User: The target is glutathione peroxidase 7: MVAARAAAWLLLAAAACAPREQDFYDFKAVNIRGKLVSLEKYRGSVSLVVNVASECGFTDQHYRALQQLQRDLGPHHFNVLAFPCNQFGQQEPDSNKEIESFARRTYSVSFPMFSKIAVTGTGAHPAFKYLTETSGKEPTWNFWKYLVAPDGKVIGAWDPTVSVEEIRPQITALVRKLILKKREDL

The starting design is a 70-residue minibinder: QKYSEEEIEELKKELKELSKGGKLTKIERNFVKYFIKSPKKYKWTNKEIKALKEIADELYEQKIERLKSQ

Folding the sequences together gives this model.
């Protein structure tokens, strides 16, 4: 009887002490200027994570809409997190410096940009492996979009044919909910 | 852009038909899929349209080869 109760206590204690599951904001990434940064800095905000390319038919409309979204909602409660990737049609061939220059000069980008990565396959960046595994949706072309909640969990994923404008109502609702929750916690 | 909206829409129709029963790599299949599904407002580069036309040519050759074996 005592041994069985002690075993039950150990099992309950083990579950209570289990490390929390890793989420998106637990990863690190190299920003587009070559500095290793923790994505933890975005925890508590809503993130739209996008694999981008400069030479794609989806580029112009996405960059314009992503920048407008960032201007309207960022940076305190929302950020676009853009990860250049050359895996789809080799449409991001240039250096990180050239990618940043293009985005800033052509679209006045003010959202965070990261160094070019792989997003699918065995060499995929761990943060994108997390997005794929938890959403069940692999990035299969340029401009997949993943919506990440303030707690780091993936709550939406869309292929390049779904516009930023179609996603905006869901993002705006989350940001509003976040602002109201933060006011309640003060 | 050298290609008119009409030319681009015709290419979408052609690829949709040719891709039935054809073999493409995973990359090519995704490219064609998202091209066909894309809104008309999206501006496709001349390099992309050239690549899609080459895919259409490959699918057409595959179709002809299948018809020869019937």
């Amino acid at each position: 009887m005592v041994a069985a109760r002690a075993a039950a206590w150990l099992l309950l204690a083990a579950a209570a002490c289990a490390p929390r599951e890793q989420d998106f904001y637990d990863f690190k990434a190299v920003n587009i200027r070559g500095k290793l940064v923790s994505l933890e800095k975005y925890r508590g905000s809503v993130s739209l994570v996008v694999n981008v390319a400069s030479e794609c038919g989806f580029t112009d409309q996405h960059y314009r809409a992503l920048q407008q979204l960032q201007r309207d909602l960022g940076p305190h409660h929302f950020n676009v997190l853009a990860f250049p990737c050359n895996q789809f049609g080799q449409q991001e061939p240039d250096s990180n410096k050239e990618i940043e220059s293009f985005a800033r000069r052509t679209y006045s980008v003010s959202f965070p940009m990261f160094s070019k990565i792989a997003v699918t396959g065995t060499g995929a960046h761990p943060a994108f492996k997390y997005l794929t595994e938890t959403s069940g949706k692999e990035p299969t072309w340029n401009f997949w979009k993943y919506l990440v909640a303030p707690d780091g969990k993936v709550i939406g994923a869309w292929d390049p044919t779904v516009s930023v404008e179609e996603i905006r109502p869901q993002i705006t609702a989350l940001v509003r909910k976040l602002i109201l929750k933060k006011r309640e916690d003060l | 852009q050298k290609y008119s909206e009409e030319e681009i829409e015709e290419l979408k129709k052609e690829l949709k038909e040719l891709s039935k029963g054809g073999k493409l790599t995973k990359i090519e299949r995704n490219f064609v899929k998202y091209f066909i599904k894309s809104p008309k407002k999206y501006k496709w580069t001349n390099k992309e349209i050239k690549a899609l036309k080459e895919i259409a040519d490959e699918l057409y050759e595959q179709k002809i080869e299948r018809l020869k074996s019937q």

Where does it sit?

Expert: Every structure and binding effect here is predicted, and none is measured. The binder's second helix lies against target Phe58, Thr140, Trp141 and Asp159 through Thr161. The following loop covers target Gly57, Phe58, Gln61 and His62, while binder Glu48, in the third helix, hydrogen-bonds to target Gln91 and the Gly57 backbone.

User: What does F31K do in the first round?

Expert: Binder Phe31, in the second helix, rests against target Trp141. With lysine, predicted binding is much weaker, so the start remains the working design. No reliable pose emerges, probably because a flexible, charged chain replaces a ring poorly against tryptophan.

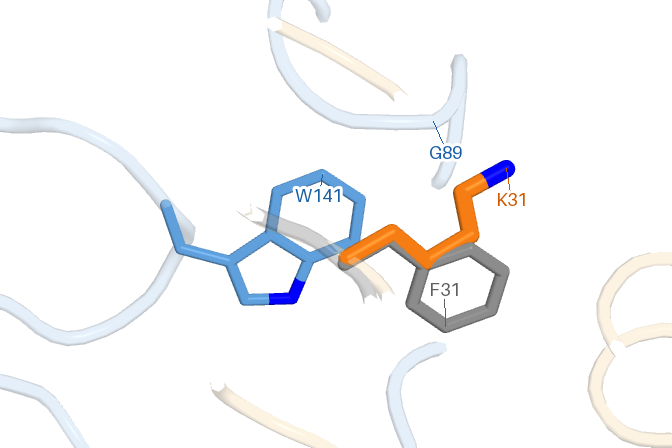
F31K is overlaid on the earlier pose, with the old side chain gray, the new one orange, and target Gly89 and Trp141 blue. Each close-up shows one of several predicted models, with close polar atoms joined by dashes; a bond that most other predictions lack is treated as absent in the text.

User: What about K50D?

Expert: Binder Lys50, in the third helix, has no lasting target contact. The mutation brings a large predicted gain and enters the working design. Aspartate makes no steady contact either, and binder Asn30 loses its hydrogen bond to the target's Thr140 backbone. The contacts don't explain the gain, though the charge reversal might act indirectly.

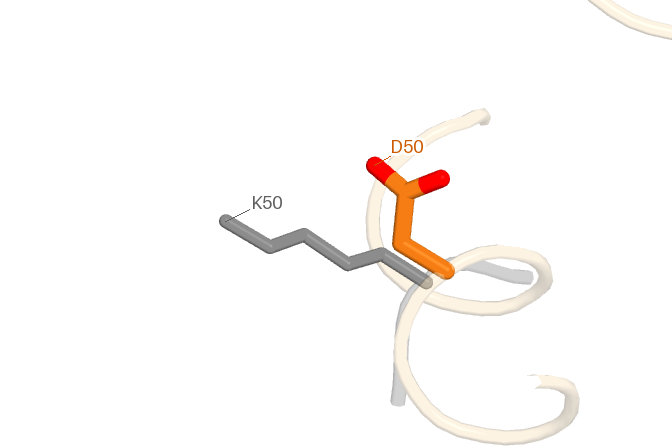
K50D is shown with no target residue close enough to draw.

User: And F31M?

Expert: This replaces the binder ring beside target Trp141. It comes out far behind in the prediction and is dropped. Methionine still touches Trp141, and binder Asn30 gains contact there and recovers its hydrogen bond. Contact alone seems insufficient, so phenylalanine's flat shape may matter.

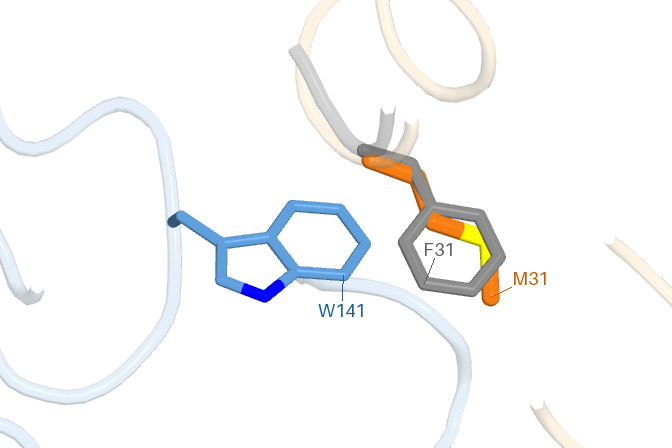
F31M is shown beside target Trp141.

User: How do R29E, Y42F and W44F fare together?

Expert: Binder Arg29, in the second helix, has no steady partner. In the binder's loop, Tyr42 touches target Phe58 and Gln61, and Trp44 touches target Gly57 and Phe58. Predicted binding is stronger, and all three carry forward.

Glu29 stays free of the target, Phe44 keeps the same partners, and Phe42 adds target His62 and Thr161. Binder Lys41 leaves target Gln61 for a hydrogen bond with Ser163 and a salt bridge with Glu165, and binder Asn30 regains its backbone bond. The smaller, less polar rings may settle better around Phe58, but no single mutation can take the credit.

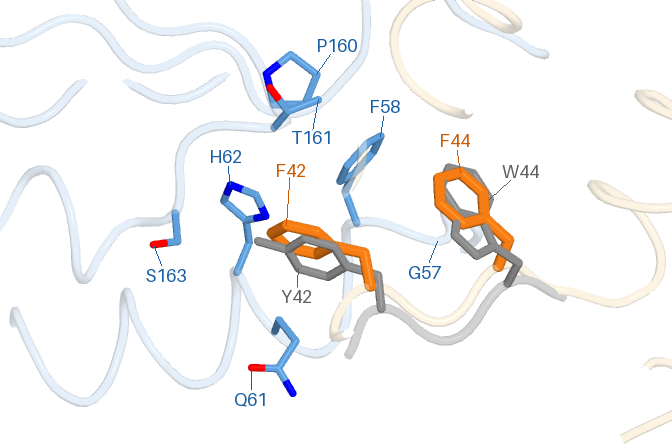
Y42F and W44F appear with target Gly57, Phe58, Gln61, His62 and Thr161.

User: What happens with F31Y?

Expert: This adds a hydroxyl to the binder ring lying on target Trp141. The result is a predicted loss, so Phe31 stays. Tyrosine keeps the contact, but its polar tip may be poorly accommodated.

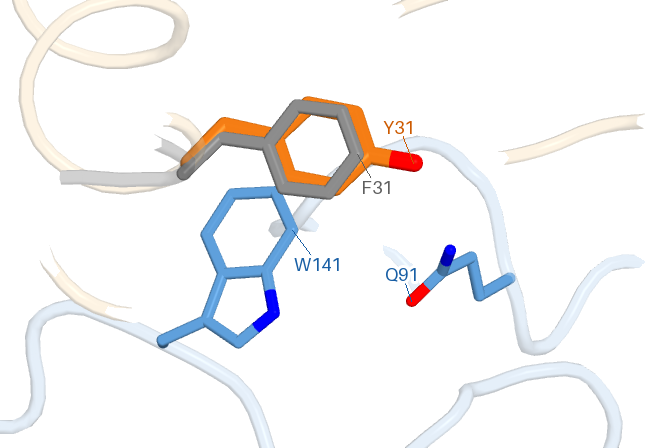
F31Y is shown with target Gln91 and Trp141.

User: And Y34K?

Expert: Binder Tyr34, in the second helix, touches target Phe58, Thr140, Trp141, Asp159, Pro160 and Thr161, and hydrogen-bonds to Thr140. Predicted binding is far weaker, and the mutation is discarded. The binder adopts another pose, where Lys34 has no stable contact. Tyrosine's broad ring probably ties these parts of the site together.

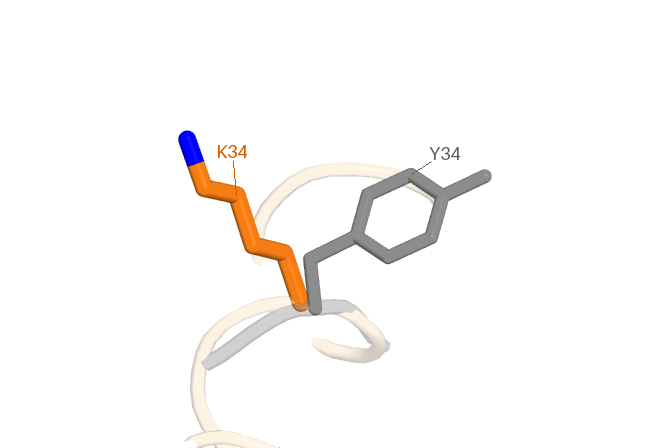
Y34K is shown with the old binder laid onto the new pose and no target residue near enough to draw.

User: What about Y34S, K37L and T45F?

Expert: Besides the central Tyr34, this round changes binder Lys37, which forms a salt bridge with target Asp159 and touches Thr161, and binder Thr45, which grazes target Glu55. The predicted loss is large, and none is kept. The binder cannot be placed with confidence. Losing both ring and salt bridge is a plausible cause, though the effects can't be separated.

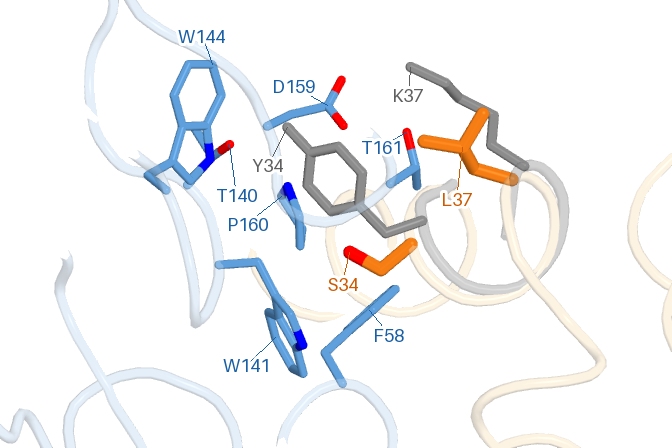
Y34S and K37L are overlaid on the earlier pose near target Phe58, Thr140, Trp141 and Asp159.

User: What does F42N do?

Expert: Binder Phe42 nestles against target Phe58, Gln61, His62 and Thr161. Asparagine comes out far behind in the prediction, so phenylalanine remains. There is no dependable pose, suggesting that a small polar amide cannot cover this patch.

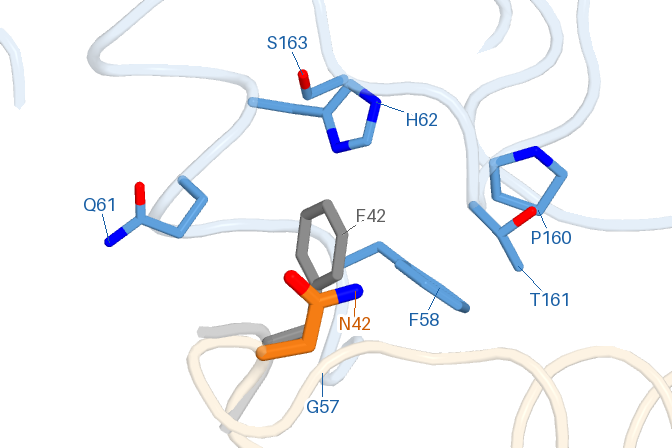
F42N is overlaid on the earlier pose near target Phe58, Gln61, His62 and Thr161.

User: And S38A?

Expert: Ser38, in the binder's loop, sits against target Phe58. Alanine comes out ahead in the prediction and joins the working design. It touches the same residue, and a methyl group likely suits that nonpolar ring better than a hydroxyl does.

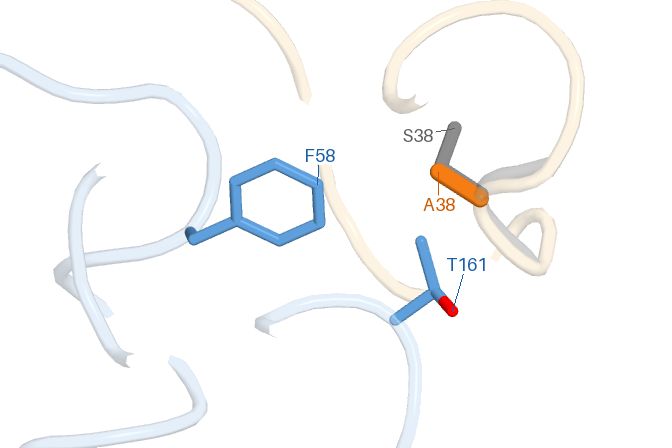
S38A is shown beside target Phe58 and Thr161.

User: How about F31Q, K41T and F44S?

Expert: Binder Phe31 meets target Trp141, binder Lys41 bonds with target Ser163 and Glu165, and binder Phe44 covers target Gly57 and Phe58. Predicted binding is weaker, leaving the working design unchanged.

Gln31 still touches Trp141, although binder Ile27 no longer does. Thr41 only brushes target Gln61, Ser44 only brushes Gly57, and binder Glu48 gains packing against target Gln91. Lost ring contacts and polar bonds probably share the cost. The contacts don't explain why it is milder than for F31M alone.

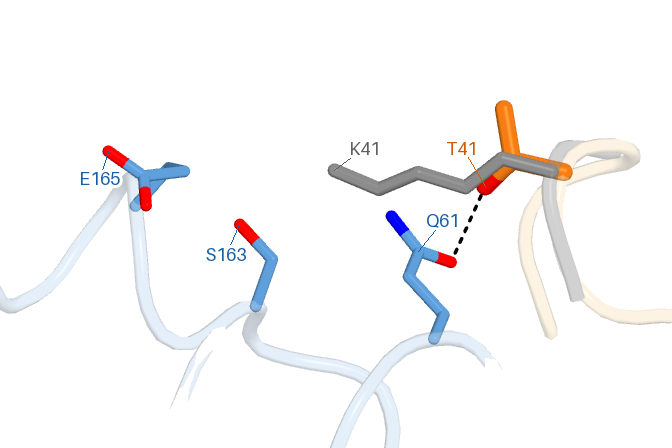
K41T is shown with target Gln61, Ser163 and Glu165.

User: What happens with F42K?

Expert: Binder Phe42 now contacts target Phe58, Gln61, His62, Thr161 and Ser163. Lysine gives a large predicted loss and is set aside. As with asparagine, no trustworthy pose results, which suggests that this patch needs a nonpolar ring.

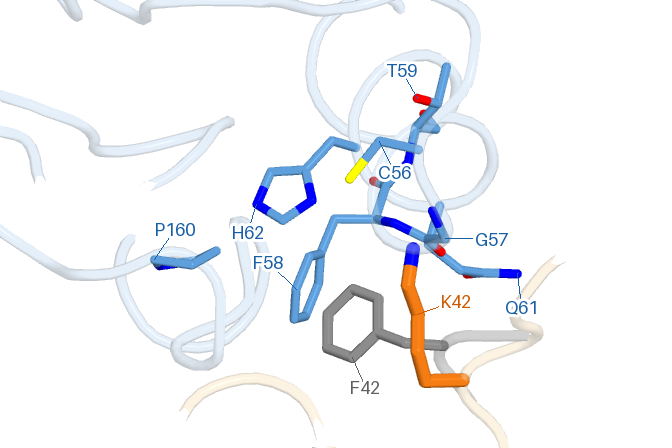
F42K is overlaid on the earlier pose near target Phe58, Gln61 and His62.

User: And N30H, F42Y and T45G?

Expert: Binder Asn30 by now only grazes target Thr140 and Trp141, Phe42 fills the patch just described, and binder Thr45 skims target Glu55. Predicted binding is much weaker, so none carries forward.

His30 rests on Thr140, and Gly45 has no steady contact. Tyr42 lacks the contacts with target Thr161 and Ser163, and binder Pro39 also loses Thr161. The hydroxyl may displace the loop, or glycine may loosen it.

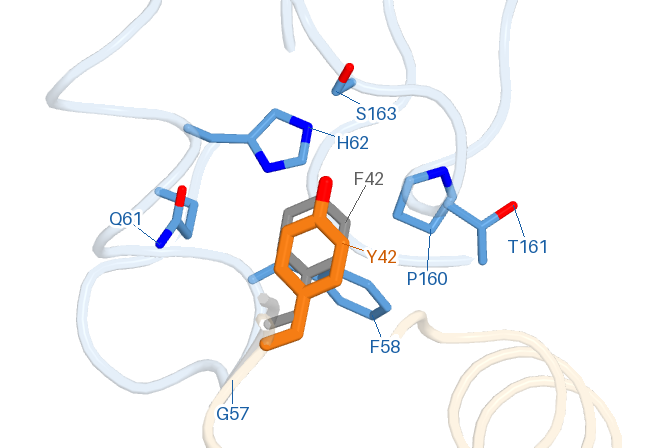
F42Y is shown with target Phe58, Gln61, His62, Thr161 and Ser163.

User: What does A38Q do?

Expert: Binder Ala38 lies against target Phe58. Glutamine falls far behind in the prediction, and alanine stays. No convincing pose is found. Since serine and alanine both fit, the space is probably too tight for glutamine.

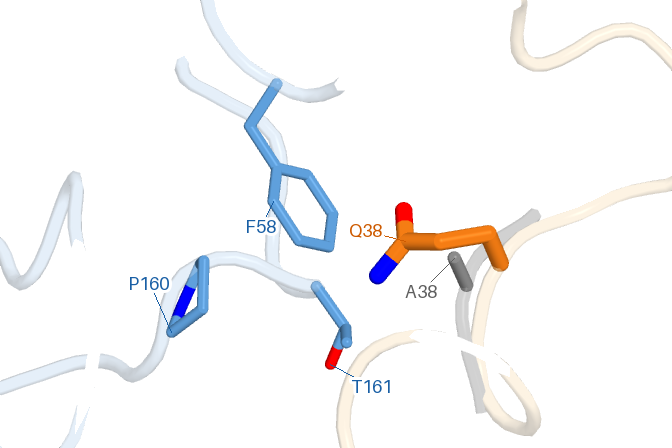
A38Q is overlaid on the earlier pose near target Phe58, Pro160 and Thr161.

User: How do E29R, F42Y and E58L fare?

Expert: Binder Glu29 and Glu58, in the second and third helices, have no steady target contacts, while binder Phe42 spans the patch from target Phe58 to Ser163. A large predicted loss follows, and the set is dropped.

Arg29 and Leu58 find no lasting partners. Tyr42 again misses target Thr161 and Ser163, and binder Tyr34 and Pro39 lose Thr161, though binder Asn30 settles against target Thr140. The repeated pattern casts suspicion on the hydroxyl, but neither round isolates it.

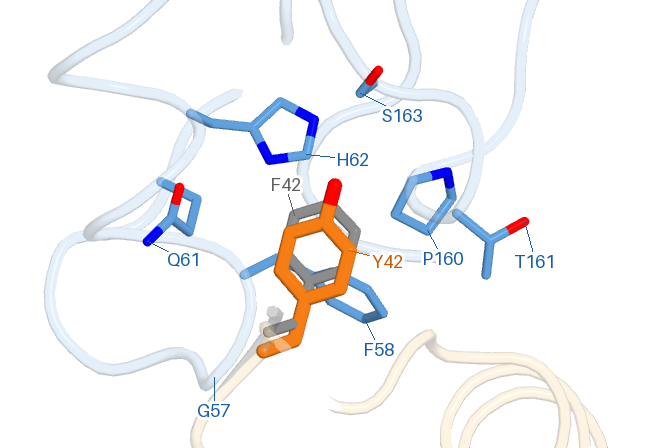
F42Y appears among target Phe58, Gln61, His62, Thr161 and Ser163.

User: And K43L?

Expert: Lys43, in the binder's loop, makes only glancing contact with target Gly57. Predicted binding is essentially unchanged, and the working design keeps lysine. Leucine's contact is just as faint, so this side chain probably contributes little.

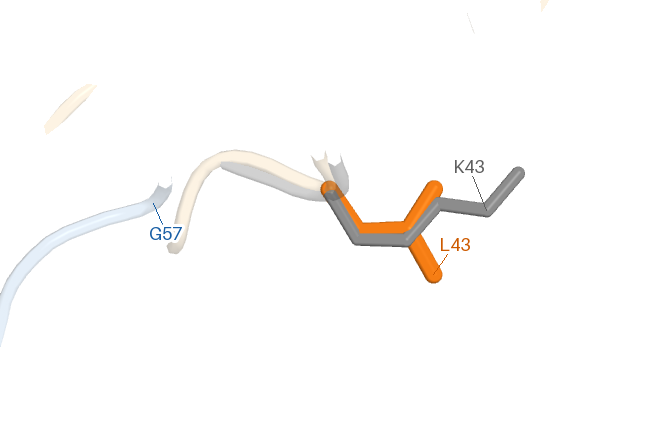
K43L is shown near target Gly57.

User: Which design is best overall?

Expert: The one carrying R29E, S38A, Y42F, W44F and K50D, which has a confidently modelled interface and far stronger predicted binding than the start.

Its sequence is: QKYSEEEIEELKKELKELSKGGKLTKIEENFVKYFIKAPKKFKFTNKEIDALKEIADELYEQKIERLKSQ

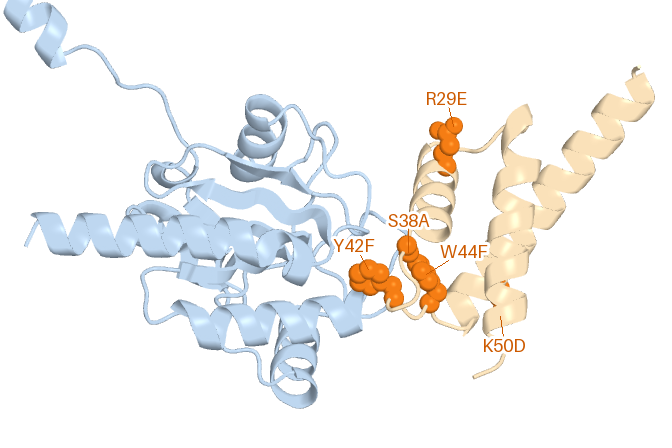
The whole complex shows the target in pale blue and the binder in pale orange, with side chains changed from the start as orange spheres.

User: What does this target want from a binder?

Expert: The predictions favor an aromatic core on the binder: Tyr34 bridging the site and hydrogen-bonding to target Thr140, Phe31 joining Ile27 against target Trp141, and Phe42 and Phe44 around target Phe58. Binder position 38 does best small and nonpolar.

Around that core, the favored design pairs binder Lys37 with target Asp159, binder Lys41 with target Ser163 and Glu165, and binder Glu48 with target Gly57 and Gln91, though none of these is tested alone. Aspartate is favored over lysine at binder position 50 despite having no steady contact.

In the binder, the predictions argue against lysine at 31, 34 or 42, methionine or tyrosine at 31, a side chain as long as glutamine at 38, and asparagine or, less certainly, tyrosine at 42.